Side-chain replacements in a minibinder against a DUF4431 domain-containing protein

The starting design was an 80-residue minibinder set mostly against loops of its target, a DUF4431 domain-containing protein from Alphaproteobacteria. Every structure and outcome here was computed, and none was measured.

Target sequence: MVTKSIAGLVLAGALLSSSAYADDHGGLPDQSVLPSDVVKVSDVVPMMGEHWANPANLPLGPIYCVHEGKVVCIEYMMSQEDFMNGTSWTDLSGLTDLPSINHVDLTFEAEGHEGYEIPHYDLHIYFISPEDKKQIK

Starting design: MSIEVVEDSRGDRVAVLTDDDGDRRVAAYRTRRGERFIRRISDLLEALRENIDSIDLSGLSPEDREFVELALDAYRELLA

Backbone model:
């Protein structure tokens, strides 16, 4: 009985990896999947798009970044004072069927910004690349 | 158009404006310390230009009504 190797047929898988990268934005959640109590909280902010949130969950979040009708990131805001007081944040809520995380930004806003005007950290969980977020104007 | 006020996760008050199309926007915040902020959302400002003096506040508590009235005054200054 002659046993033949079948390992040579695995090469077809390499072609599939290149096509998956081209659809990053097509795999993003549509804004319509957001709960009905999530409302618009800002105009377009560079690199993030529009911010949408349930006001009852502010300032912590989740805050959804929406660009061209798609969710491109989730944001949480945590005050510097809470960090200094030893606050823990566990079981942070958001979309259950999120796409793959591309990267995360943790940034400090020393003077705050409109909508959260005290020193705080922004945690941004991005589903798009750093190159793609820089195109959001 | 209408305004409701909700309590956020820290006990701050958040004013949410529903326009005549039923679209909802965060309009203003008031902290427990009394600090007040308005949001500058372009389509919200456009809706306020035509309707700010006709918004029915009768459903609000006295405290929330005072907050909202001050927020609307800030919008009137911004839109002037």

The binder's third strand lay along the target, with R24 and V26 hydrogen-bonded backbone to backbone with target K40. On one side, the first two strands and their connecting loop met target P55 to P59. On the other, binder Y29, F37 and R39 reached the target loop from E114 to E117. Binder I41 and the start of the first helix sat against target K40 to D43.

The first variant was V26→L, where the valine paired with the backbone of target K40 and rested against target V41. The predicted hold on the target was tighter, and this became the running best. Leucine kept the same partners, so its extra bulk probably filled the space beside target V41 better.

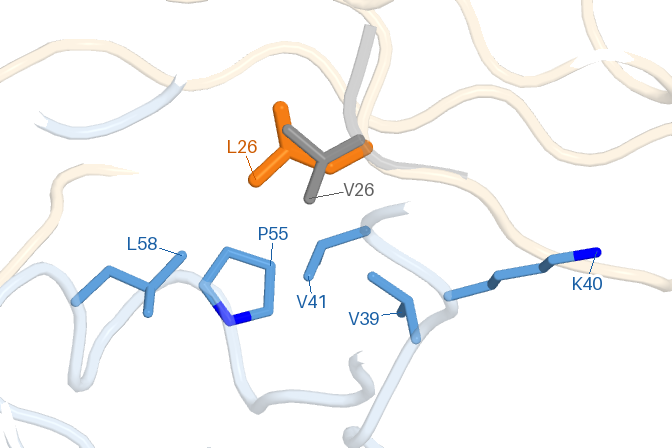
V26→L near target K40, V41, P55 and L58, with the old side chain gray, the new one orange and target residues blue. In every panel, a dashed line is a polar contact in that particular model; the text follows the consensus of the predictions, so the two can differ.

D8→L + S9→V replaced an aspartate lying against target A56 and L58 and a loop serine hydrogen-bonded to their backbone. I read the pair as a large loss for predicted binding. L8 retained only target A56, V9 had no stable contact, and binder R10 and Y29 let go of target P59 and G115. The loop's backbone pairing seems to have failed, though either replacement could be responsible.

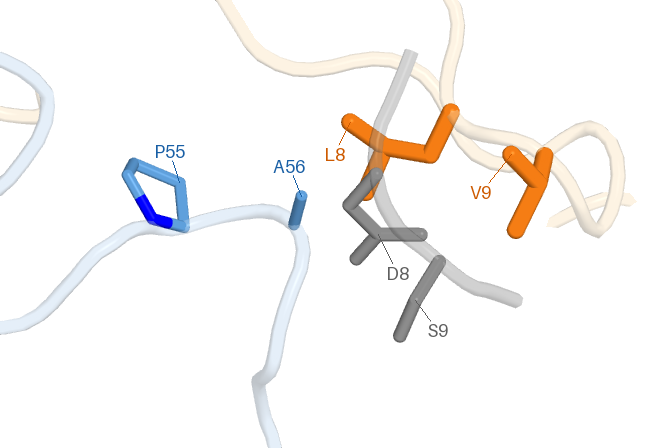
D8→L + S9→V near target P55 and A56, with the old binder laid onto the new pose.

I41→V shortened the loop isoleucine that covered target K40, V41 and S42. In this binder, it sharply reduced predicted binding. The valine no longer reached target V41, suggesting that a single methyl group completed the fit.

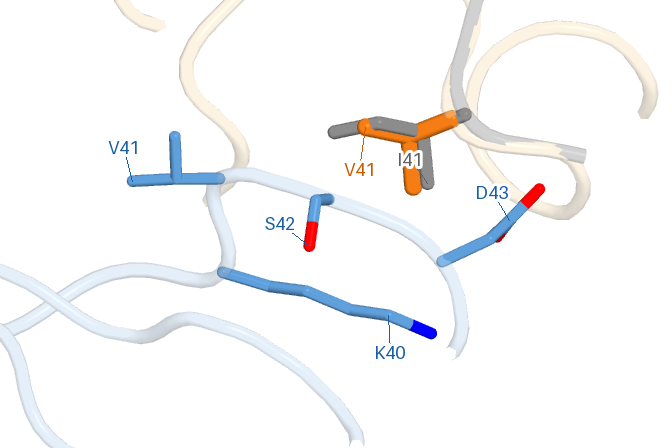
I41→V beside target K40, V41, S42 and D43.

R25→Q + S42→R changed a strand arginine lying against target K40 and a helix serine hydrogen-bonded to target D43. The modelled hold was far looser, with no reliable placement of the binder. Arginine might be too long to mimic serine's close hydrogen bond, but the effects cannot be separated.

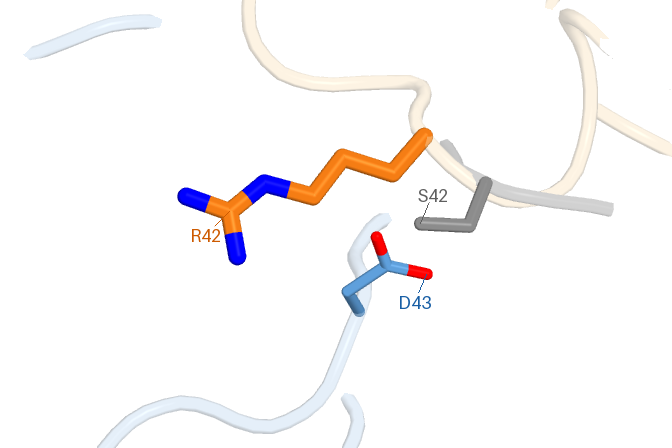
S42→R near target D43, with the variant laid onto the earlier design's pose.

R13→P + R25→Y replaced a second-strand arginine with no lasting target contact and, again, the arginine against target K40. Together they were a gain for predicted binding, and both joined L26 in the running best. P13 stayed off the target, Y25 lay against target K40, and binder Y29 gained target E117 while D8 eased off target A56. Tyrosine may support the lysine without charge repulsion, although proline could also have contributed.

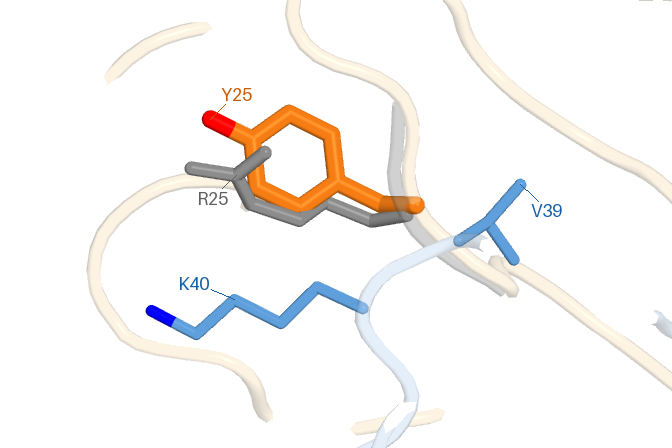
R25→Y beside target V39 and K40.

I41→N put an amide where isoleucine spanned target K40, V41 and S42. Predicted binding fell steeply. Contact with target V41 was lost again, apparently outweighing new contacts from binder R36 to target E117 and binder I38 to target E114.

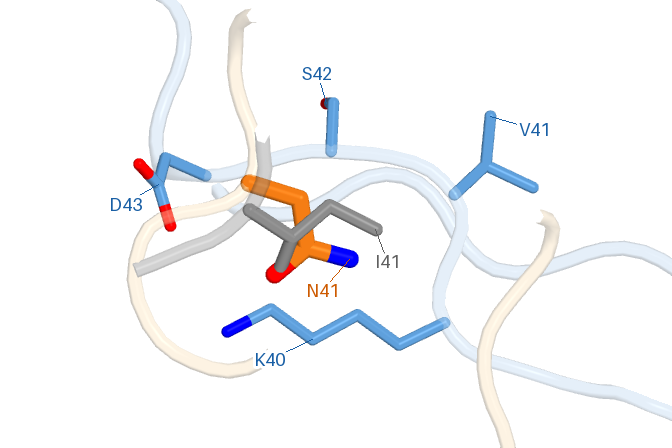
I41→N beside target K40, V41, S42 and D43.

F37→K replaced a fourth-strand phenylalanine that by now only grazed target E117. The computed hold tightened, and K37 entered the running best. Lysine formed a salt bridge with that glutamate, presumably a better use of an acidic neighbor than a glancing aromatic contact.

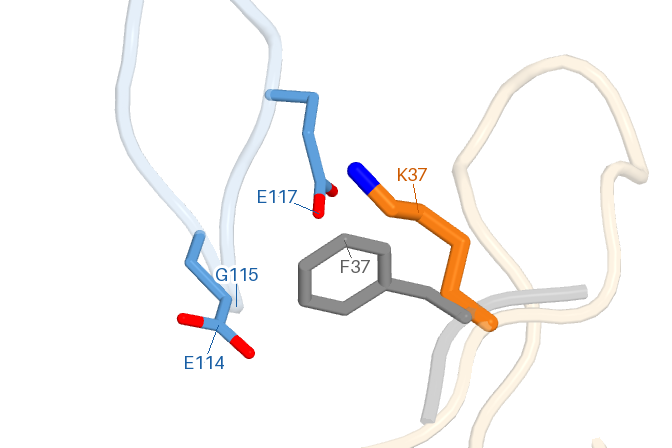
F37→K near target E114, G115 and E117.

L26→K introduced a charge where leucine bonded to the backbone of target K40 and leaned on target V41. I count it a loss for predicted binding. Lysine kept those contacts and added target L58, so the likely cost was placing a charge among nonpolar side chains.

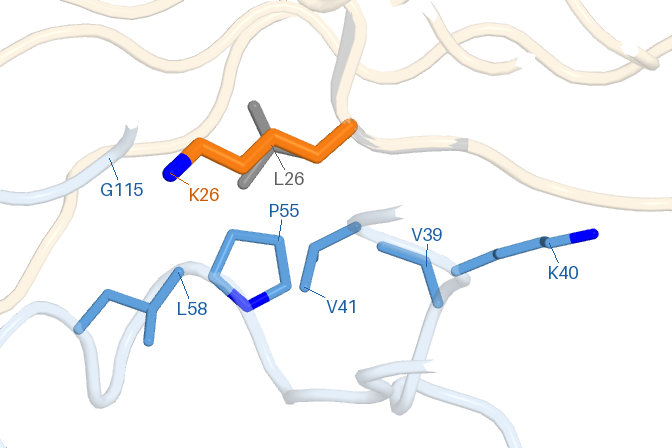
L26→K among target K40, V41, P55 and L58.

V6→L + L26→S altered the first-strand valine against target P55 and the leucine against target K40 and V41. The pair greatly reduced predicted binding. Neither new residue held a contact, and binder K37 and R39 lost target E117 and E114. Serine may have been too small to seat the central strand, though L6 could share the blame.

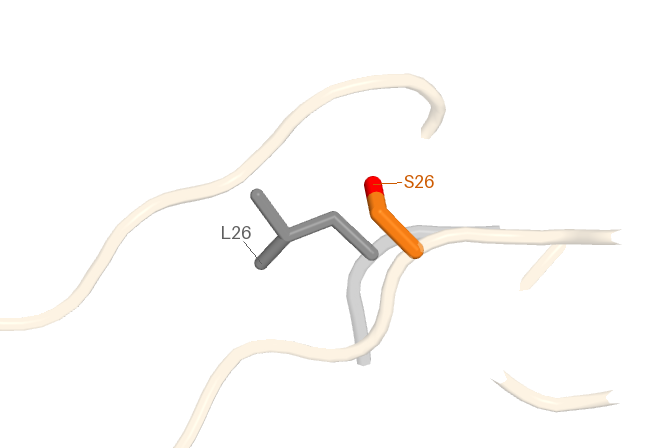
L26→S, with the old binder laid onto the new pose.

R40→H replaced a binder loop arginine that brushed target D43 and E114. The predicted hold was neither appreciably tighter nor looser, and arginine stayed. Histidine hydrogen-bonded to target E114, perhaps gaining little over bonding to water.

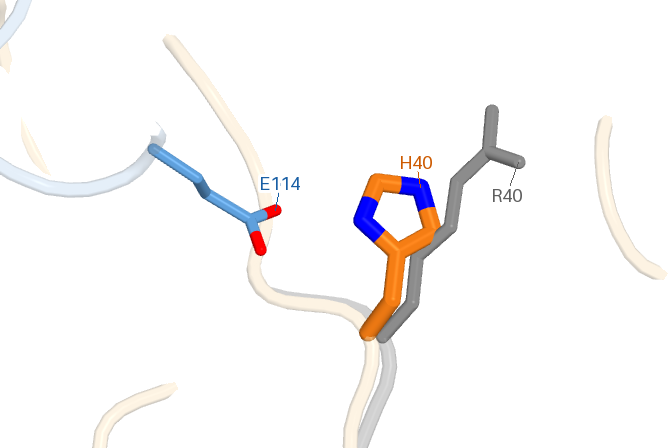
R40→H beside target E114.

Y25→Q removed the ring lying against target K40. To my eye, this was a heavy loss for predicted binding. Glutamine still touched the lysine, but the binder shifted, parting its R10 from target P59 and its K37 from target E117. A broad, rigid ring probably steadied the arrangement better than a smaller, flexible amide.

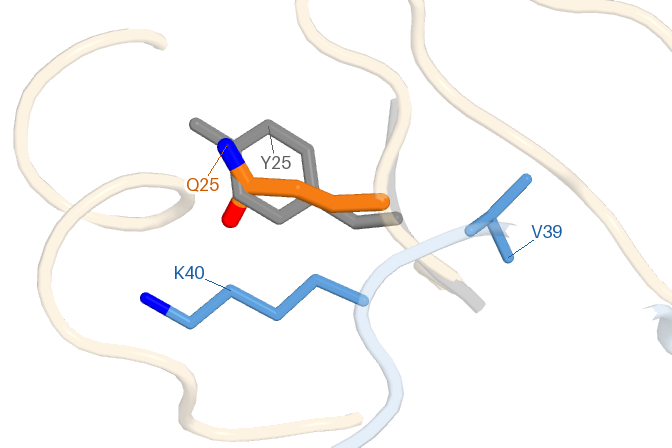
Y25→Q beside target V39 and K40.

D8→I + R24→M changed an aspartate skimming target P55, A56 and L58 and an arginine that lay on target V39 and bonded to the backbone of target S36 and K40. Predicted binding dropped sharply, and no dependable pose emerged. Methionine lacks arginine's side-chain hydrogen-bond donors, which may matter, but I8 cannot be excluded.

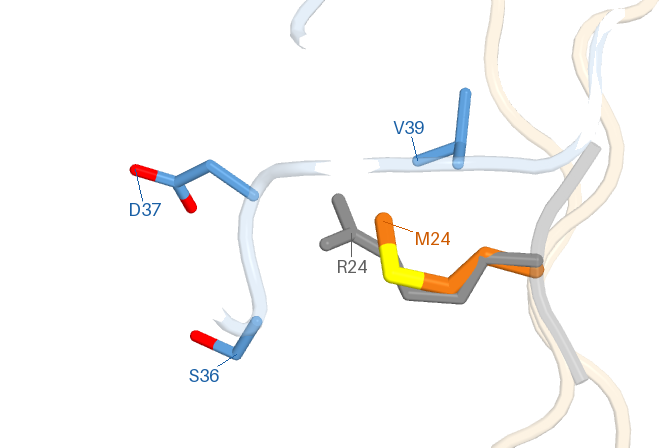
R24→M near target S36, D37 and V39, with the variant laid onto the earlier design's pose.

Y29→T + S42→K replaced a tyrosine that touched and hydrogen-bonded to target G115 and E117, and the serine bonded to target D43. The expected hold was much looser. The placement was too uncertain to read, and lost hydrogen bonds at either site are a plausible cause.

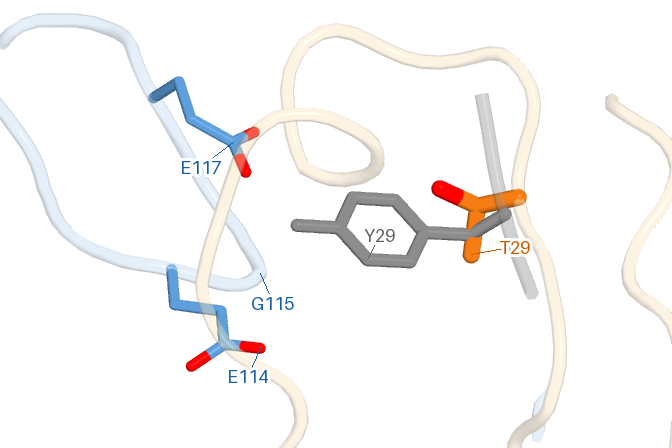
Y29→T near target E114, G115 and E117, with the variant laid onto the earlier design's pose.

T31→V exchanged hydroxyl for methyl on a third-strand residue resting against target E117. It was a large loss for predicted binding. With no trustworthy pose, contacts cannot explain it, although the similar size of these residues suggests that polarity mattered beside the glutamate.

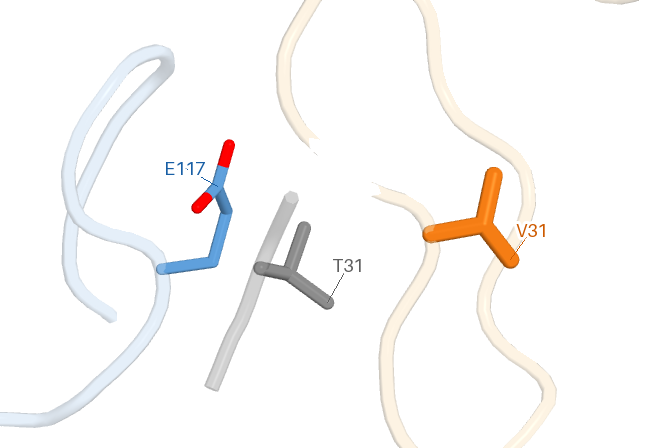
T31→V near target E117, with the variant laid onto the earlier design's pose.

D8→N neutralized the aspartate in light contact with target P55, A56 and L58. In this binder, it hardly altered predicted binding and was not kept. Asparagine made the same faint contacts, and binder R39 gained a hydrogen bond to the backbone of target V41. The charge appears dispensable.

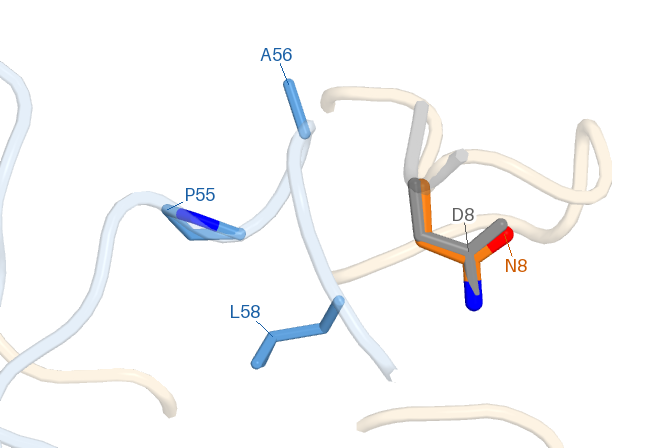
D8→N near target P55, A56 and L58.

I41→F enlarged the residue covering target K40, V41 and S42. The modelled hold was looser, though less so than with valine or asparagine. Phenylalanine kept those partners and added target D43, while binder R39 bonded to the backbone of target V41. I suspect the ring had the reach but a poorer shape.

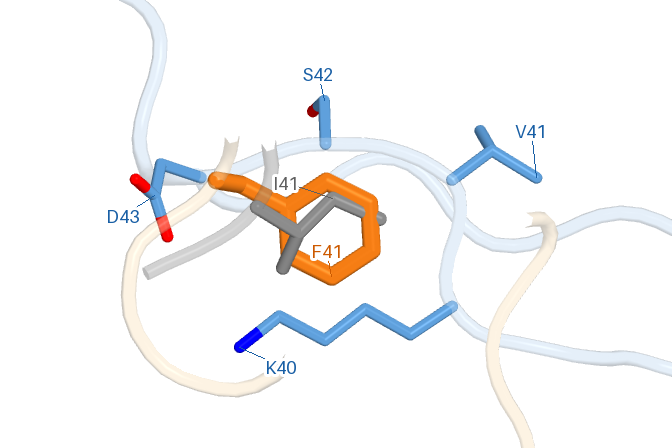
I41→F beside target K40, V41, S42 and D43.

S9→E replaced the serine bonded to the backbone of target A56 and L58. I see it as a non-event for predicted binding, and serine stayed. Glutamate lost the side-chain bond to target L58 but preserved the backbone pairing, which is probably the part that counts.

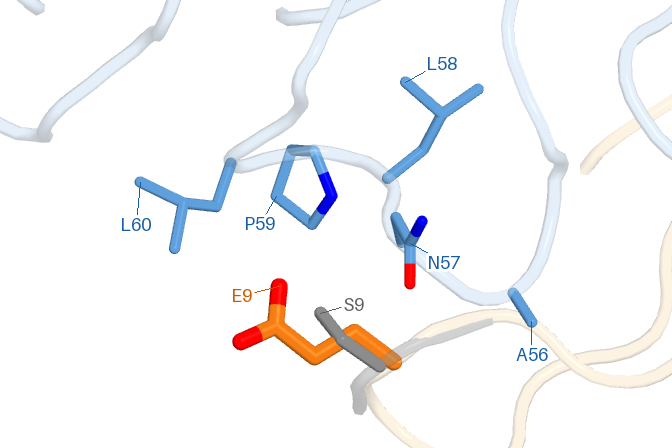
S9→E near target A56, N57, L58 and P59.

E7→R reversed the charge of a first-strand residue at the fringe of target P55 and A56. It left predicted binding about the same and was not carried forward. Arginine stayed equally peripheral, which likely explains the indifference.

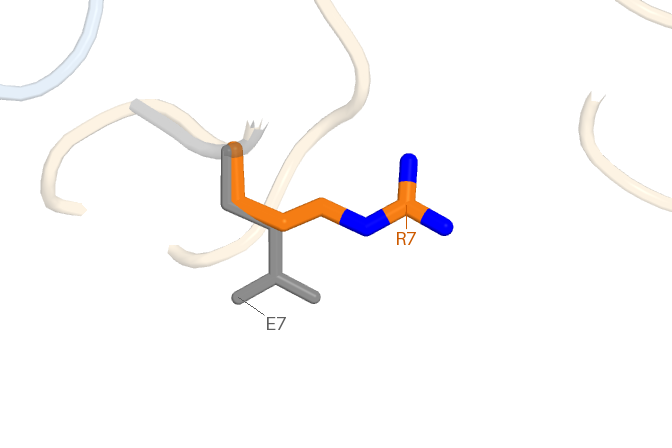
E7→R on the binder.

V6→F + T31→N changed the valine against target P55 and the threonine against target E117. The predicted hold loosened. F6 found no stable contact, N31 only grazed target E117, and binder K37 lost its salt bridge, although binder R39 bonded to the backbone of target V41. Both flanks seem to have suffered, and neither replacement can be singled out.

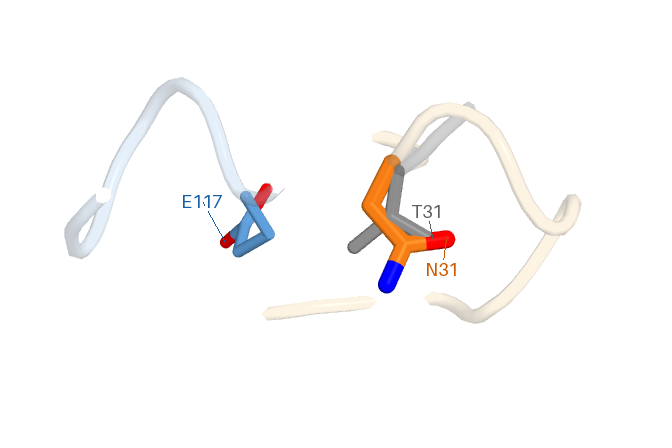
T31→N beside target E117.

The best design overall carried R13→P + R25→Y + V26→L + F37→K. It was predicted to bind far better than the start, with a confidently modelled interface.

Final design: MSIEVVEDSRGDPVAVLTDDDGDRYLAAYRTRRGERKIRRISDLLEALRENIDSIDLSGLSPEDREFVELALDAYRELLA

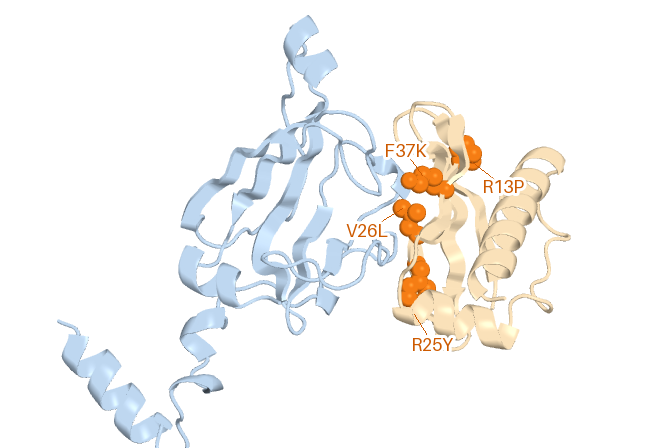
The whole final complex, with the target pale blue, the binder pale orange and side chains that differ from the start as orange spheres.

The predictions favor a binder whose third strand pairs with the backbone of target K40 through positions 24 and 26, with tyrosine at 25 against that lysine. Target V41 appears to want closely fitted aliphatic partners: leucine at binder 26, rather than valine or lysine, and isoleucine at binder 41, where shorter, polar and aromatic residues all fared worse. Around target E117, they favor polar and positive groups, with lysine at binder 37 and threonine at 31, alongside the hydrogen-bonding Y29.

The best model also kept binder V6 against target P55, R24 reaching target S36, S42 bonded to target D43, and the backbone of position 9 paired with target A56 and L58. Larger residues at binder 6 or 42, hydrophobic ones at 8, 9 or 24, serine at 26 and threonine at 29 look worth avoiding, though that evidence comes only from paired replacements. Binder positions 7, 8, 9 and 40 tolerated the polar or charged alternatives tried, with no clear predicted gain.